# Designing a nanobody against a ParE toxin

The surface this nanobody covers is mostly helical, with a little strand and loop at its edge, and it mixes hydrophobic side chains with polar and charged ones. It belongs to the ParE toxin of a type II toxin-antitoxin system, parDE, from an unclassified Butyrivibrio. The sequence used here may be one domain of the protein.

Target: MNVFEVKATTQAEEQIREIAYHISVTLQAPDAAAAMLDDLDEAFETISKNPERQFLVEEEPWHSEGVRKIKVKNYLVYFWIDIEHAAVQVTGVCYAKRDQKKFLSKMDLH

Starting nanobody: QVQLQESGGGLVQAGGSLRLSCAASGIFFRYTGNAWYRQTPGKQRERIAIIDKDGTATYVDSVKGRFTISRDDAKNTMYLQMNSLIPEDTAVYYCNLEFGGRYIKVEFWGRGTQVTVSS

Co-folded model of the target and the binder:
């Protein structure tokens, strides 16, 4: 079983920080922010071990580019597999009920 | 935005004491990993004290028994009580908050406060 290094783009890291800040400070629910980060951490472990089991994004051009997604409670994590470097590149993290087409149109792959 | 602000640094004679404070806004110490670091010119920043969510403190050997990390959750402020100071304690001291676990680590840093211990 291959274990992939999990990397995140600068954009994805900022998205995680913004979500954590929003839940913790704006919604005044710091316990929920901590739980969300734990859930994301478990999802990253899953994609480090079995990234190919996650569904491809259906929309083009992301489908053809190999972008995949995993649902983590109320959130979606977008990533692609860099087989040459044995890595998973996380490219986006967002609330699942957000407009996904708009989110994908602004998503950095690197 | 998240901001961390250290205070309480300054010049002190060897054998003296200082209490450093780190006030946070935009994030809570209670739900994060908390630490104090220090750095002298030309050396790597060193983590010297950690306090976990349960209030359990861990220290590097060079400060153990002399420094005490603590937290006041009501004021959202972390402290470092520094006793029996020696010139080797001269450094810039930074507070640090860490969100996350094994794969996700989001860190916030203060600007630092200078501590100078004269012989």
């Amino acid at each position: 079983m291959n274990v992939f290094e999990v990397k995140a783009t600068t954009q994805a890291e900022e998205q995680i920080r913004e979500i954590a800040y929003h839940i913790s400070v704006t919604l005044q629910a710091p316990d929920a922010a901590a739980a969300m980060l734990d859930d994301l951490d478990e999802a990253f472990e899953t994609i480090s071990k079995n990234p190919e089991r996650q569904f491809l994004v259906e929309e083009e051009p992301w489908h053809s580019e190999g972008v995949r997604k995993i649902k983590v409670k109320n959130y979606l994590v977008y990533f692609w597999i860099d087989i040459e470097h044995a890595a998973v590149q996380v490219t986006g993290v967002c609330y699942a009920k957000r407009d996904q087409k708009k989110f994908l149109s602004k998503m950095d792959l690197h | 935005q998240v901001q961390l602000q250290e205070s309480g640094g300054g010049l002190v004679q060897a054998g003296g004491s200082l209490r450093l404070s780190c006030a946070a806004s935009g994030i809570f110490f209670r739900y994060t990993g908390n630490a104090w670091y220090r750095q002298t010119p030309g050396k790597q920043r060193e983590r010297i004290a950690i306090i976990d969510k349960d209030g359990t403190a861990t220290y590097v050997d060079s400060v153990k028994g002399r420094f005490t990390i603590s937290r006041d959750d009501a004021k959202n402020t972390m402290y470092l009580q520094m006793n029996s100071l020696i010139p080797e304690d001269t450094a810039v001291y930074y507070c640090n908050l860490e969100f996350g676990g094994r794969y996700i680590k989001v860190e916030f840093w203060g600007r630092g406060t200078q501590v100078t211990v004269s012989s």

Residues are numbered sequentially along each chain, not by an antibody scheme. Every structure here, and every verdict on whether binding rises, falls or holds, comes from computation rather than measurement. Each mutant is built on the working design, the best so far, and compared with it. The starting nanobody has no reliably predicted position on the target.

## 1. Positions 103 and 106

Two mutations in the nanobody's CDR3, Y to S at position 103 and V to L at position 106, are together predicted to weaken binding. One removes an aromatic ring and the other lengthens a hydrophobic side chain. With no dependable model of the complex before or after, contacts cannot explain the loss. Both are dropped.

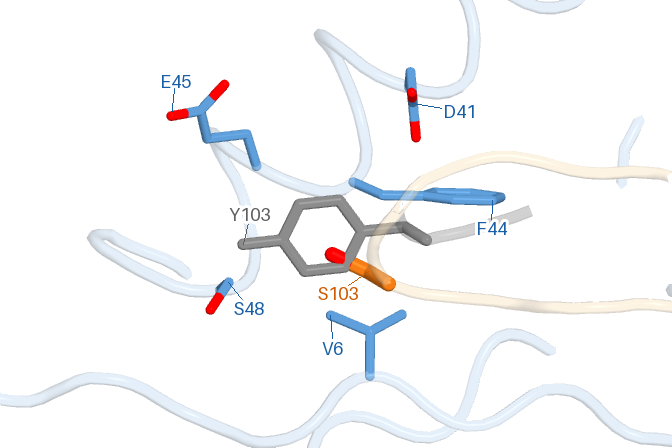
Y to S at position 103 near target V6, D41, F44, E45 and S48, with the old side chain gray, the new one orange and target residues blue. The close-ups each come from a single predicted structure, whose polar contacts are dashed; the text counts only contacts that most of the models share.

## 2. Position 102

Changing R to E at position 102, in CDR3, is expected to hurt. The charge flips from positive to negative, which could be unwelcome on an acidic target like this one, but the docking is still too uncertain to identify a partner. R102 stays.

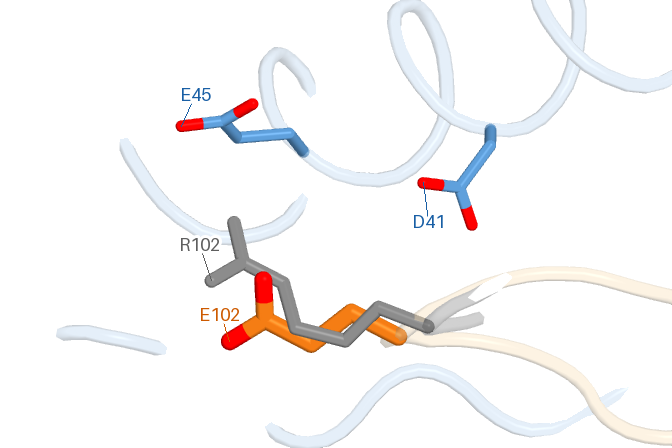
R to E at position 102, with target D41 and E45.

## 3. Position 99

F to I at position 99, also in CDR3, is predicted to be tolerated, with binding about unchanged. A branched hydrophobic side chain replaces an aromatic one, and neither gives a trustworthy placement on the target. The working design keeps F99.

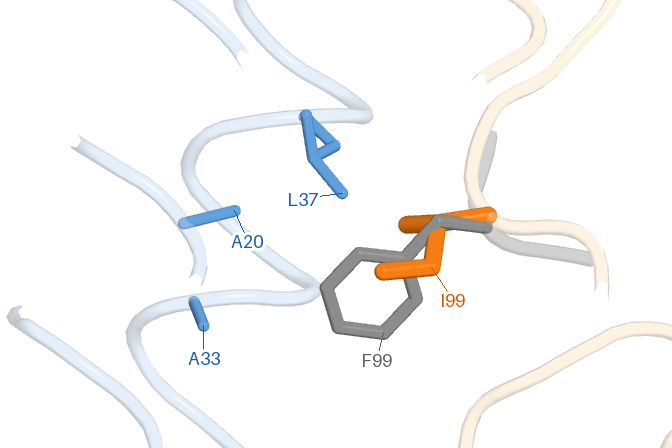
F to I at position 99, beside target A20, A33 and L37.

## 4. Positions 28 and 101

This mutant pairs F to A at position 28 in CDR1 with G to N at position 101 in CDR3, and is predicted to diminish binding. Losing a ring or restricting a flexible backbone could each carry a cost, but the complex remains too poorly defined to say. Neither is kept.

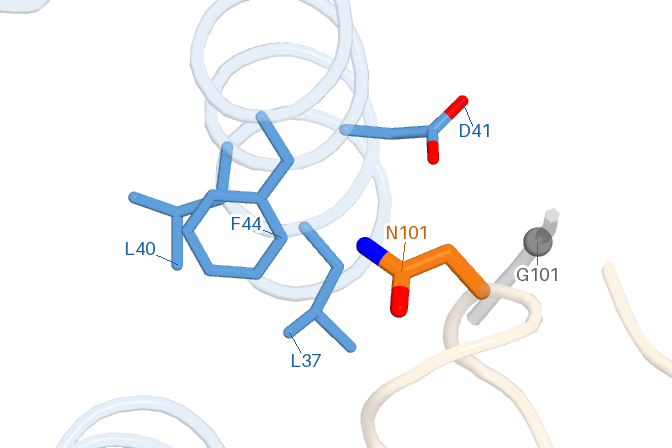
G to N at position 101, with target L37, L40, D41 and F44.

## 5. Position 32

In CDR1, T to Y at position 32 is predicted to boost binding. The nanobody now takes up a credible position on the target, with Y32 hydrogen bonding to target S24. Tyrosine's longer reach may help it settle, though there are no reliable threonine contacts for comparison. Y32 joins the working design.

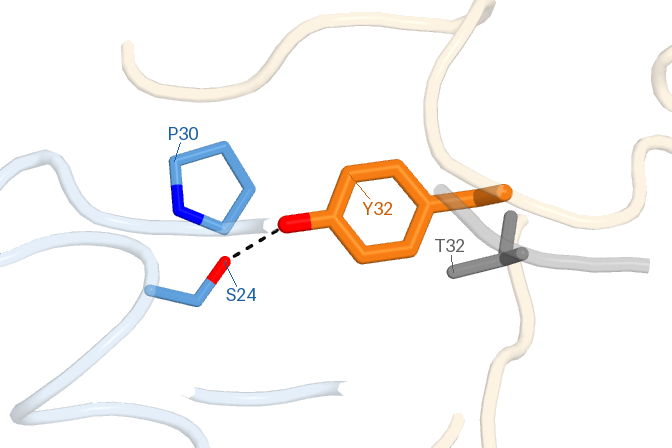
T to Y at position 32, near target S24 and P30.

## 6. Positions 102 and 104

R to Y at position 102 and I to V at position 104, both in CDR3, are predicted to be neutral as a pair. Y102 keeps the backbone hydrogen bond to target D41 but gives up arginine's salt bridge with target E45. V104 rests against target I16, L40 and F44, as isoleucine does, and adds its own backbone bond to D41. Loss and gain may cancel. The working design is unchanged.

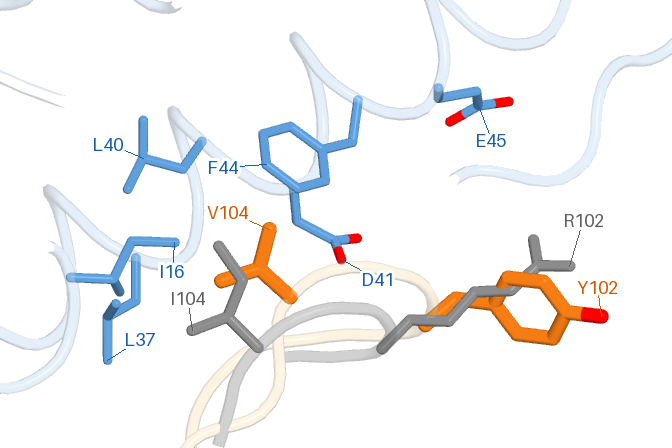
R to Y at position 102 and I to V at position 104, among target I16, L40, D41, F44 and E45.

## 7. Positions 54 and 99

Combining D to E at position 54 in CDR2 with F to Y at position 99 is expected to help. Residue 54 makes no consistent target contact in either form. F99 lies against target A20 and L37, whereas Y99 lies against L37 and D38 and hydrogen bonds to both the side chain and backbone of D38.

In CDR1, G26 gains a backbone bond to target S24, and Y31 meets target A34. The new hydroxyl is the likelier cause, although this mutant cannot separate the two mutations. Both carry forward.

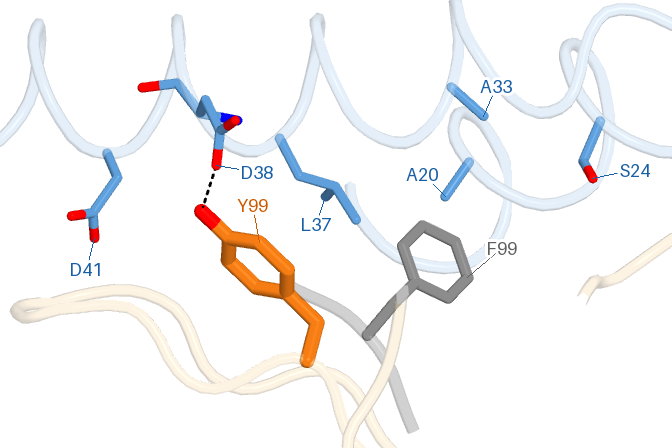
F to Y at position 99, with target A20, L37, D38 and D41.

## 8. Positions 101 and 103

G to D at position 101 with Y to N at position 103 is predicted to be severely damaging. In the working design, G101 grazes target D41, while Y103 spreads across target V6, D41, F44, E45 and S48 and makes a backbone bond to D41. The mutant no longer docks convincingly. An acid beside D41 and the loss of a broad ring are both plausible causes, and both mutations are discarded.

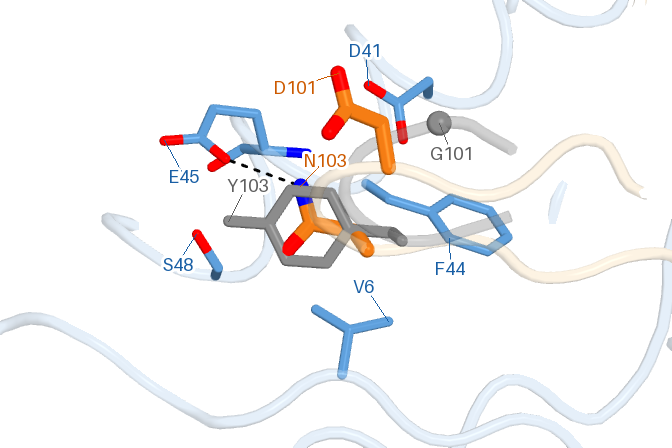
G to D at position 101 and Y to N at position 103, with target V6, D41, F44, E45 and S48.

## 9. Position 99

Y to K at position 99 is predicted to weaken binding. Lysine contacts target A34 and L37 and forms a salt bridge with D38 in place of tyrosine's hydrogen bonds. Meanwhile, the nanobody's R102 loses its bridge to target E45. A complementary charge is apparently not enough to replace the ring and hydroxyl, so Y99 remains.

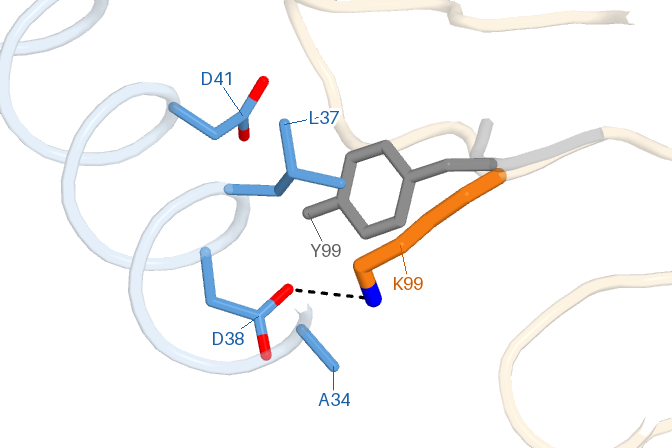
Y to K at position 99, near target A34, L37 and D38.

## 10. Positions 28 and 104

Together, F to L at position 28 and I to W at position 104 are expected to hurt badly. F28 sits against target P30, and I104 nestles among target I16, L40, D41 and F44 with a backbone bond to D41. After the mutations, the nanobody has no dependable placement. Tryptophan may be too bulky for this site, but the lost ring at 28 could also contribute. Neither is adopted.

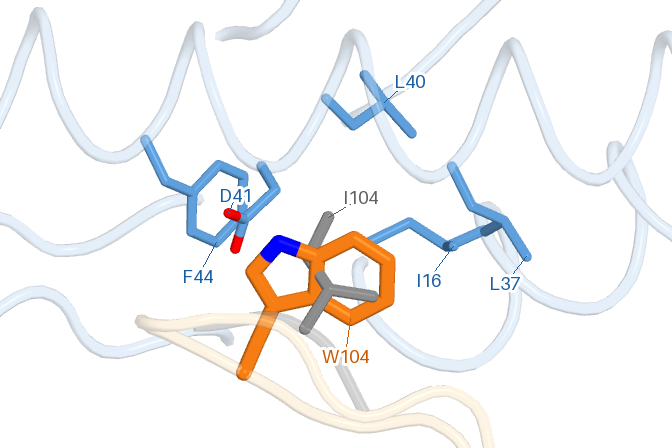
I to W at position 104, among target I16, L40, D41 and F44.

## 11. Position 99

Reverting Y to F at position 99 is predicted to diminish binding. Without the hydroxyl, the ring loses its hydrogen bonds to target D38 and returns to A20 and L37. The nanobody shifts, G26 loses its bond to target S24, and Y31 lets go of target D31 and A34. Since the nanobody still carries E54, this comparison isolates tyrosine's benefit and suggests that its hydroxyl helps position the whole binder. Y99 stays.

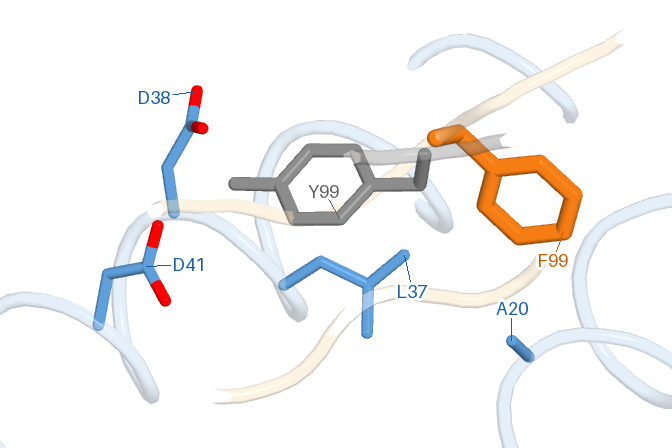
Y to F at position 99, with target A20, L37 and D38.

## 12. Position 108

At the end of CDR3, F to W at position 108 is predicted to be advantageous. The contacts do not explain why. Phenylalanine lies against target R17, while tryptophan only brushes it. The bonds from G26 to target S24 and from Y31 to target D31 also disappear, as does the contact between I104 and target I16. W108 enters the working design.

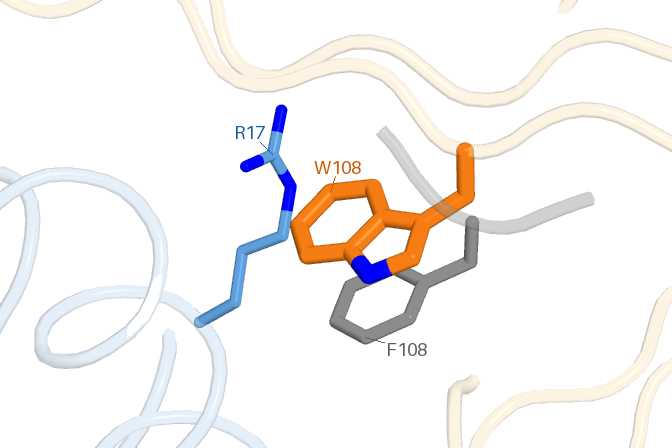
F to W at position 108, beside target R17.

## 13. Position 99

Y to E at position 99 is expected to hurt. Glutamate keeps contact with target L37 but loses tyrosine's hydrogen bonds to L37 and D38, and its charge probably repels D38.

Elsewhere, the nanobody's Y32, Y103 and V106 gain contacts with target S24, S48 and L37, respectively, while F28, Y31 and R102 lose contacts with target P30, D31 and E45. The mutation is not kept.

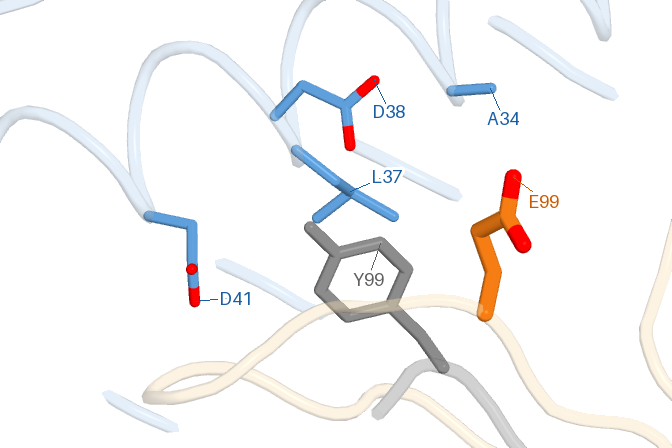
Y to E at position 99, near target L37, D38 and D41.

## 14. Positions 28 and 99

A mutant with F to L at position 28 and Y to L at position 99 is predicted to weaken binding sharply. L28 still meets target P30. L99 touches target L37 but makes none of tyrosine's hydrogen bonds. Y31 regains its bond to target D31 and W108 settles against target R17, apparently without making up the loss. The contacts point toward position 99, though L28 may share the blame. Both are dropped.

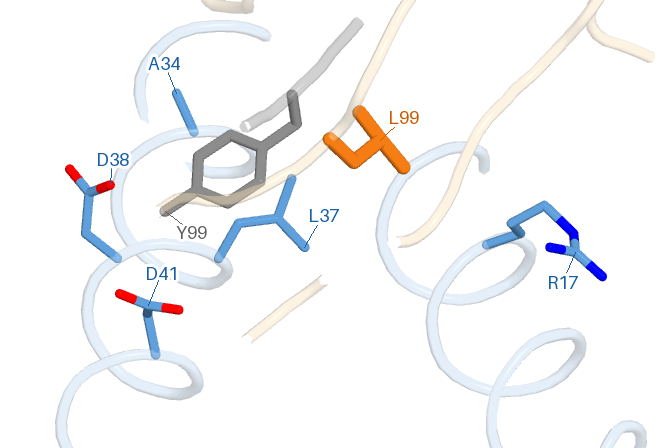
Y to L at position 99, with target A34, L37 and D38.

## 15. Positions 103 and 106

Y to R at position 103 plus V to I at position 106 is predicted to strengthen binding. Arginine gives up tyrosine's contact with target V6 but still lies along F44, E45 and S48 and keeps the backbone bond to D41. It adds a salt bridge with E45 and a hydrogen bond to S48. I106 reaches target I16 as well as R17, which valine already touches. Better charge pairing and fuller packing could both contribute, and both mutations carry forward.

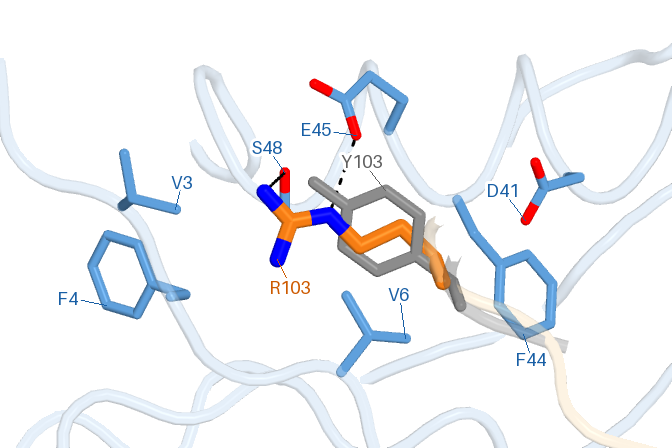
Y to R at position 103, with target V6, D41, F44, E45 and S48.

## 16. Positions 26 and 102

G to W at position 26 in CDR1, alongside R to Y at position 102, is predicted to be damaging. Tryptophan presses against target Y21 and V25, which glycine only skims. Y102 retains the backbone bond to target D41 and removes a positive charge near target K49, but loses the packing and salt bridge with E45.

That lost bridge may matter. However, Y102 was tolerated in mutant 6, so replacing the flexible glycine is also a suspect. Neither mutation is kept.

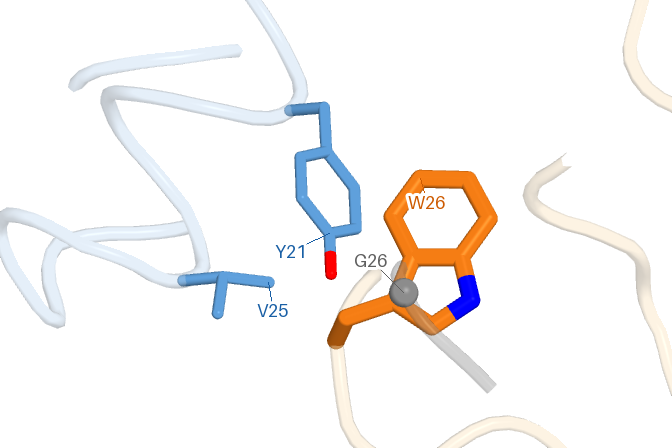
G to W at position 26, next to target Y21 and V25.

## 17. Position 104

I to L at position 104 is expected to help. Leucine trades contact with target L40 for L37, keeping D41, F44 and the backbone bond to D41. Nearby, the nanobody's Y99 gains contact with target D41 and loses its bond to the D38 backbone. The two side chains are the same size, so the benefit probably comes from where they branch. L104 joins the working design.

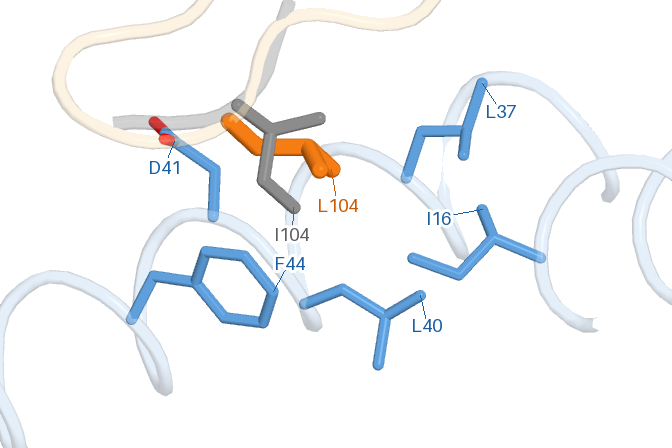
I to L at position 104, among target L37, L40, D41 and F44.

## 18. Position 99

Trimming Y to A at position 99 is predicted to diminish binding. Tyrosine covers target L37, D38 and D41 and hydrogen bonds to the L37 backbone and the D38 side chain. Alanine manages only a faint touch on L37, presumably leaving that patch unfilled. Y99 is retained.

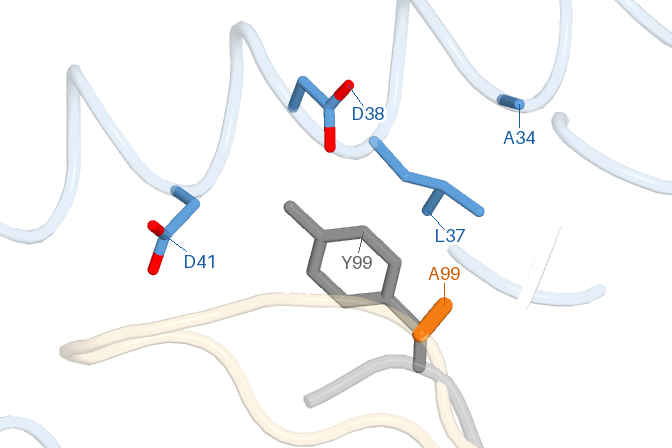
Y to A at position 99, with target L37, D38 and D41.

## What this target wants

The best design overall is mutant 17, which carries Y32, E54, Y99, R103, L104, I106 and W108. It has a confidently modelled interface and is predicted to bind far better than the starting nanobody.

Final nanobody: QVQLQESGGGLVQAGGSLRLSCAASGIFFRYYGNAWYRQTPGKQRERIAIIDKEGTATYVDSVKGRFTISRDDAKNTMYLQMNSLIPEDTAVYYCNLEYGGRRLKIEWWGRGTQVTVSS

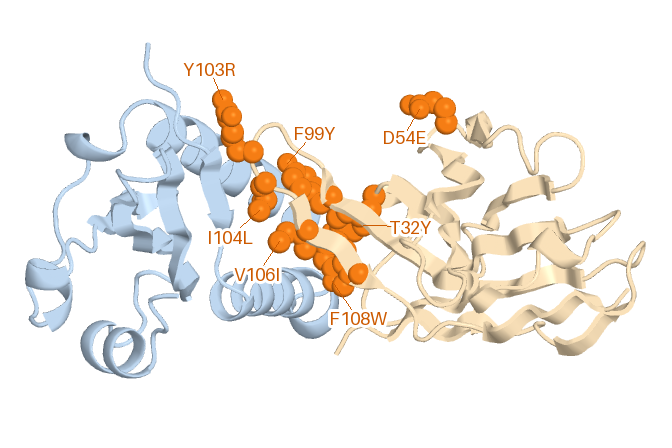
The final complex, with the target pale blue, the nanobody pale orange and side chains that differ from the start as orange spheres.

The predictions favor an interface carried by CDR3. The clearest preference is tyrosine at 99, with a ring to lie over target L37 and a hydroxyl to bond with D38. Residues 102 to 104 all make backbone bonds to target D41, and the arginines at 102 and 103 pair with target E45. Position 104 suits a medium-sized hydrophobic side chain, best of those tried being leucine, against target L37 and F44.

Further along, I106 meets target E13, I16 and R17, although its benefit was never separated from that of R103. Tryptophan is favored at 108, against target R17, for reasons that remain unclear.

CDR1 supports the interface with aromatic residues: F28 on target P30, Y31 on target P30, D31 and A34, and Y32, which ends up on target L37 rather than S24.

The predictions argue against replacing Y99 or putting an acid at 102. On weaker evidence, from paired mutations only, they also discourage replacing the glycines at 26 and 101, shrinking F28, putting a small polar residue at 103 or crowding position 104 with tryptophan.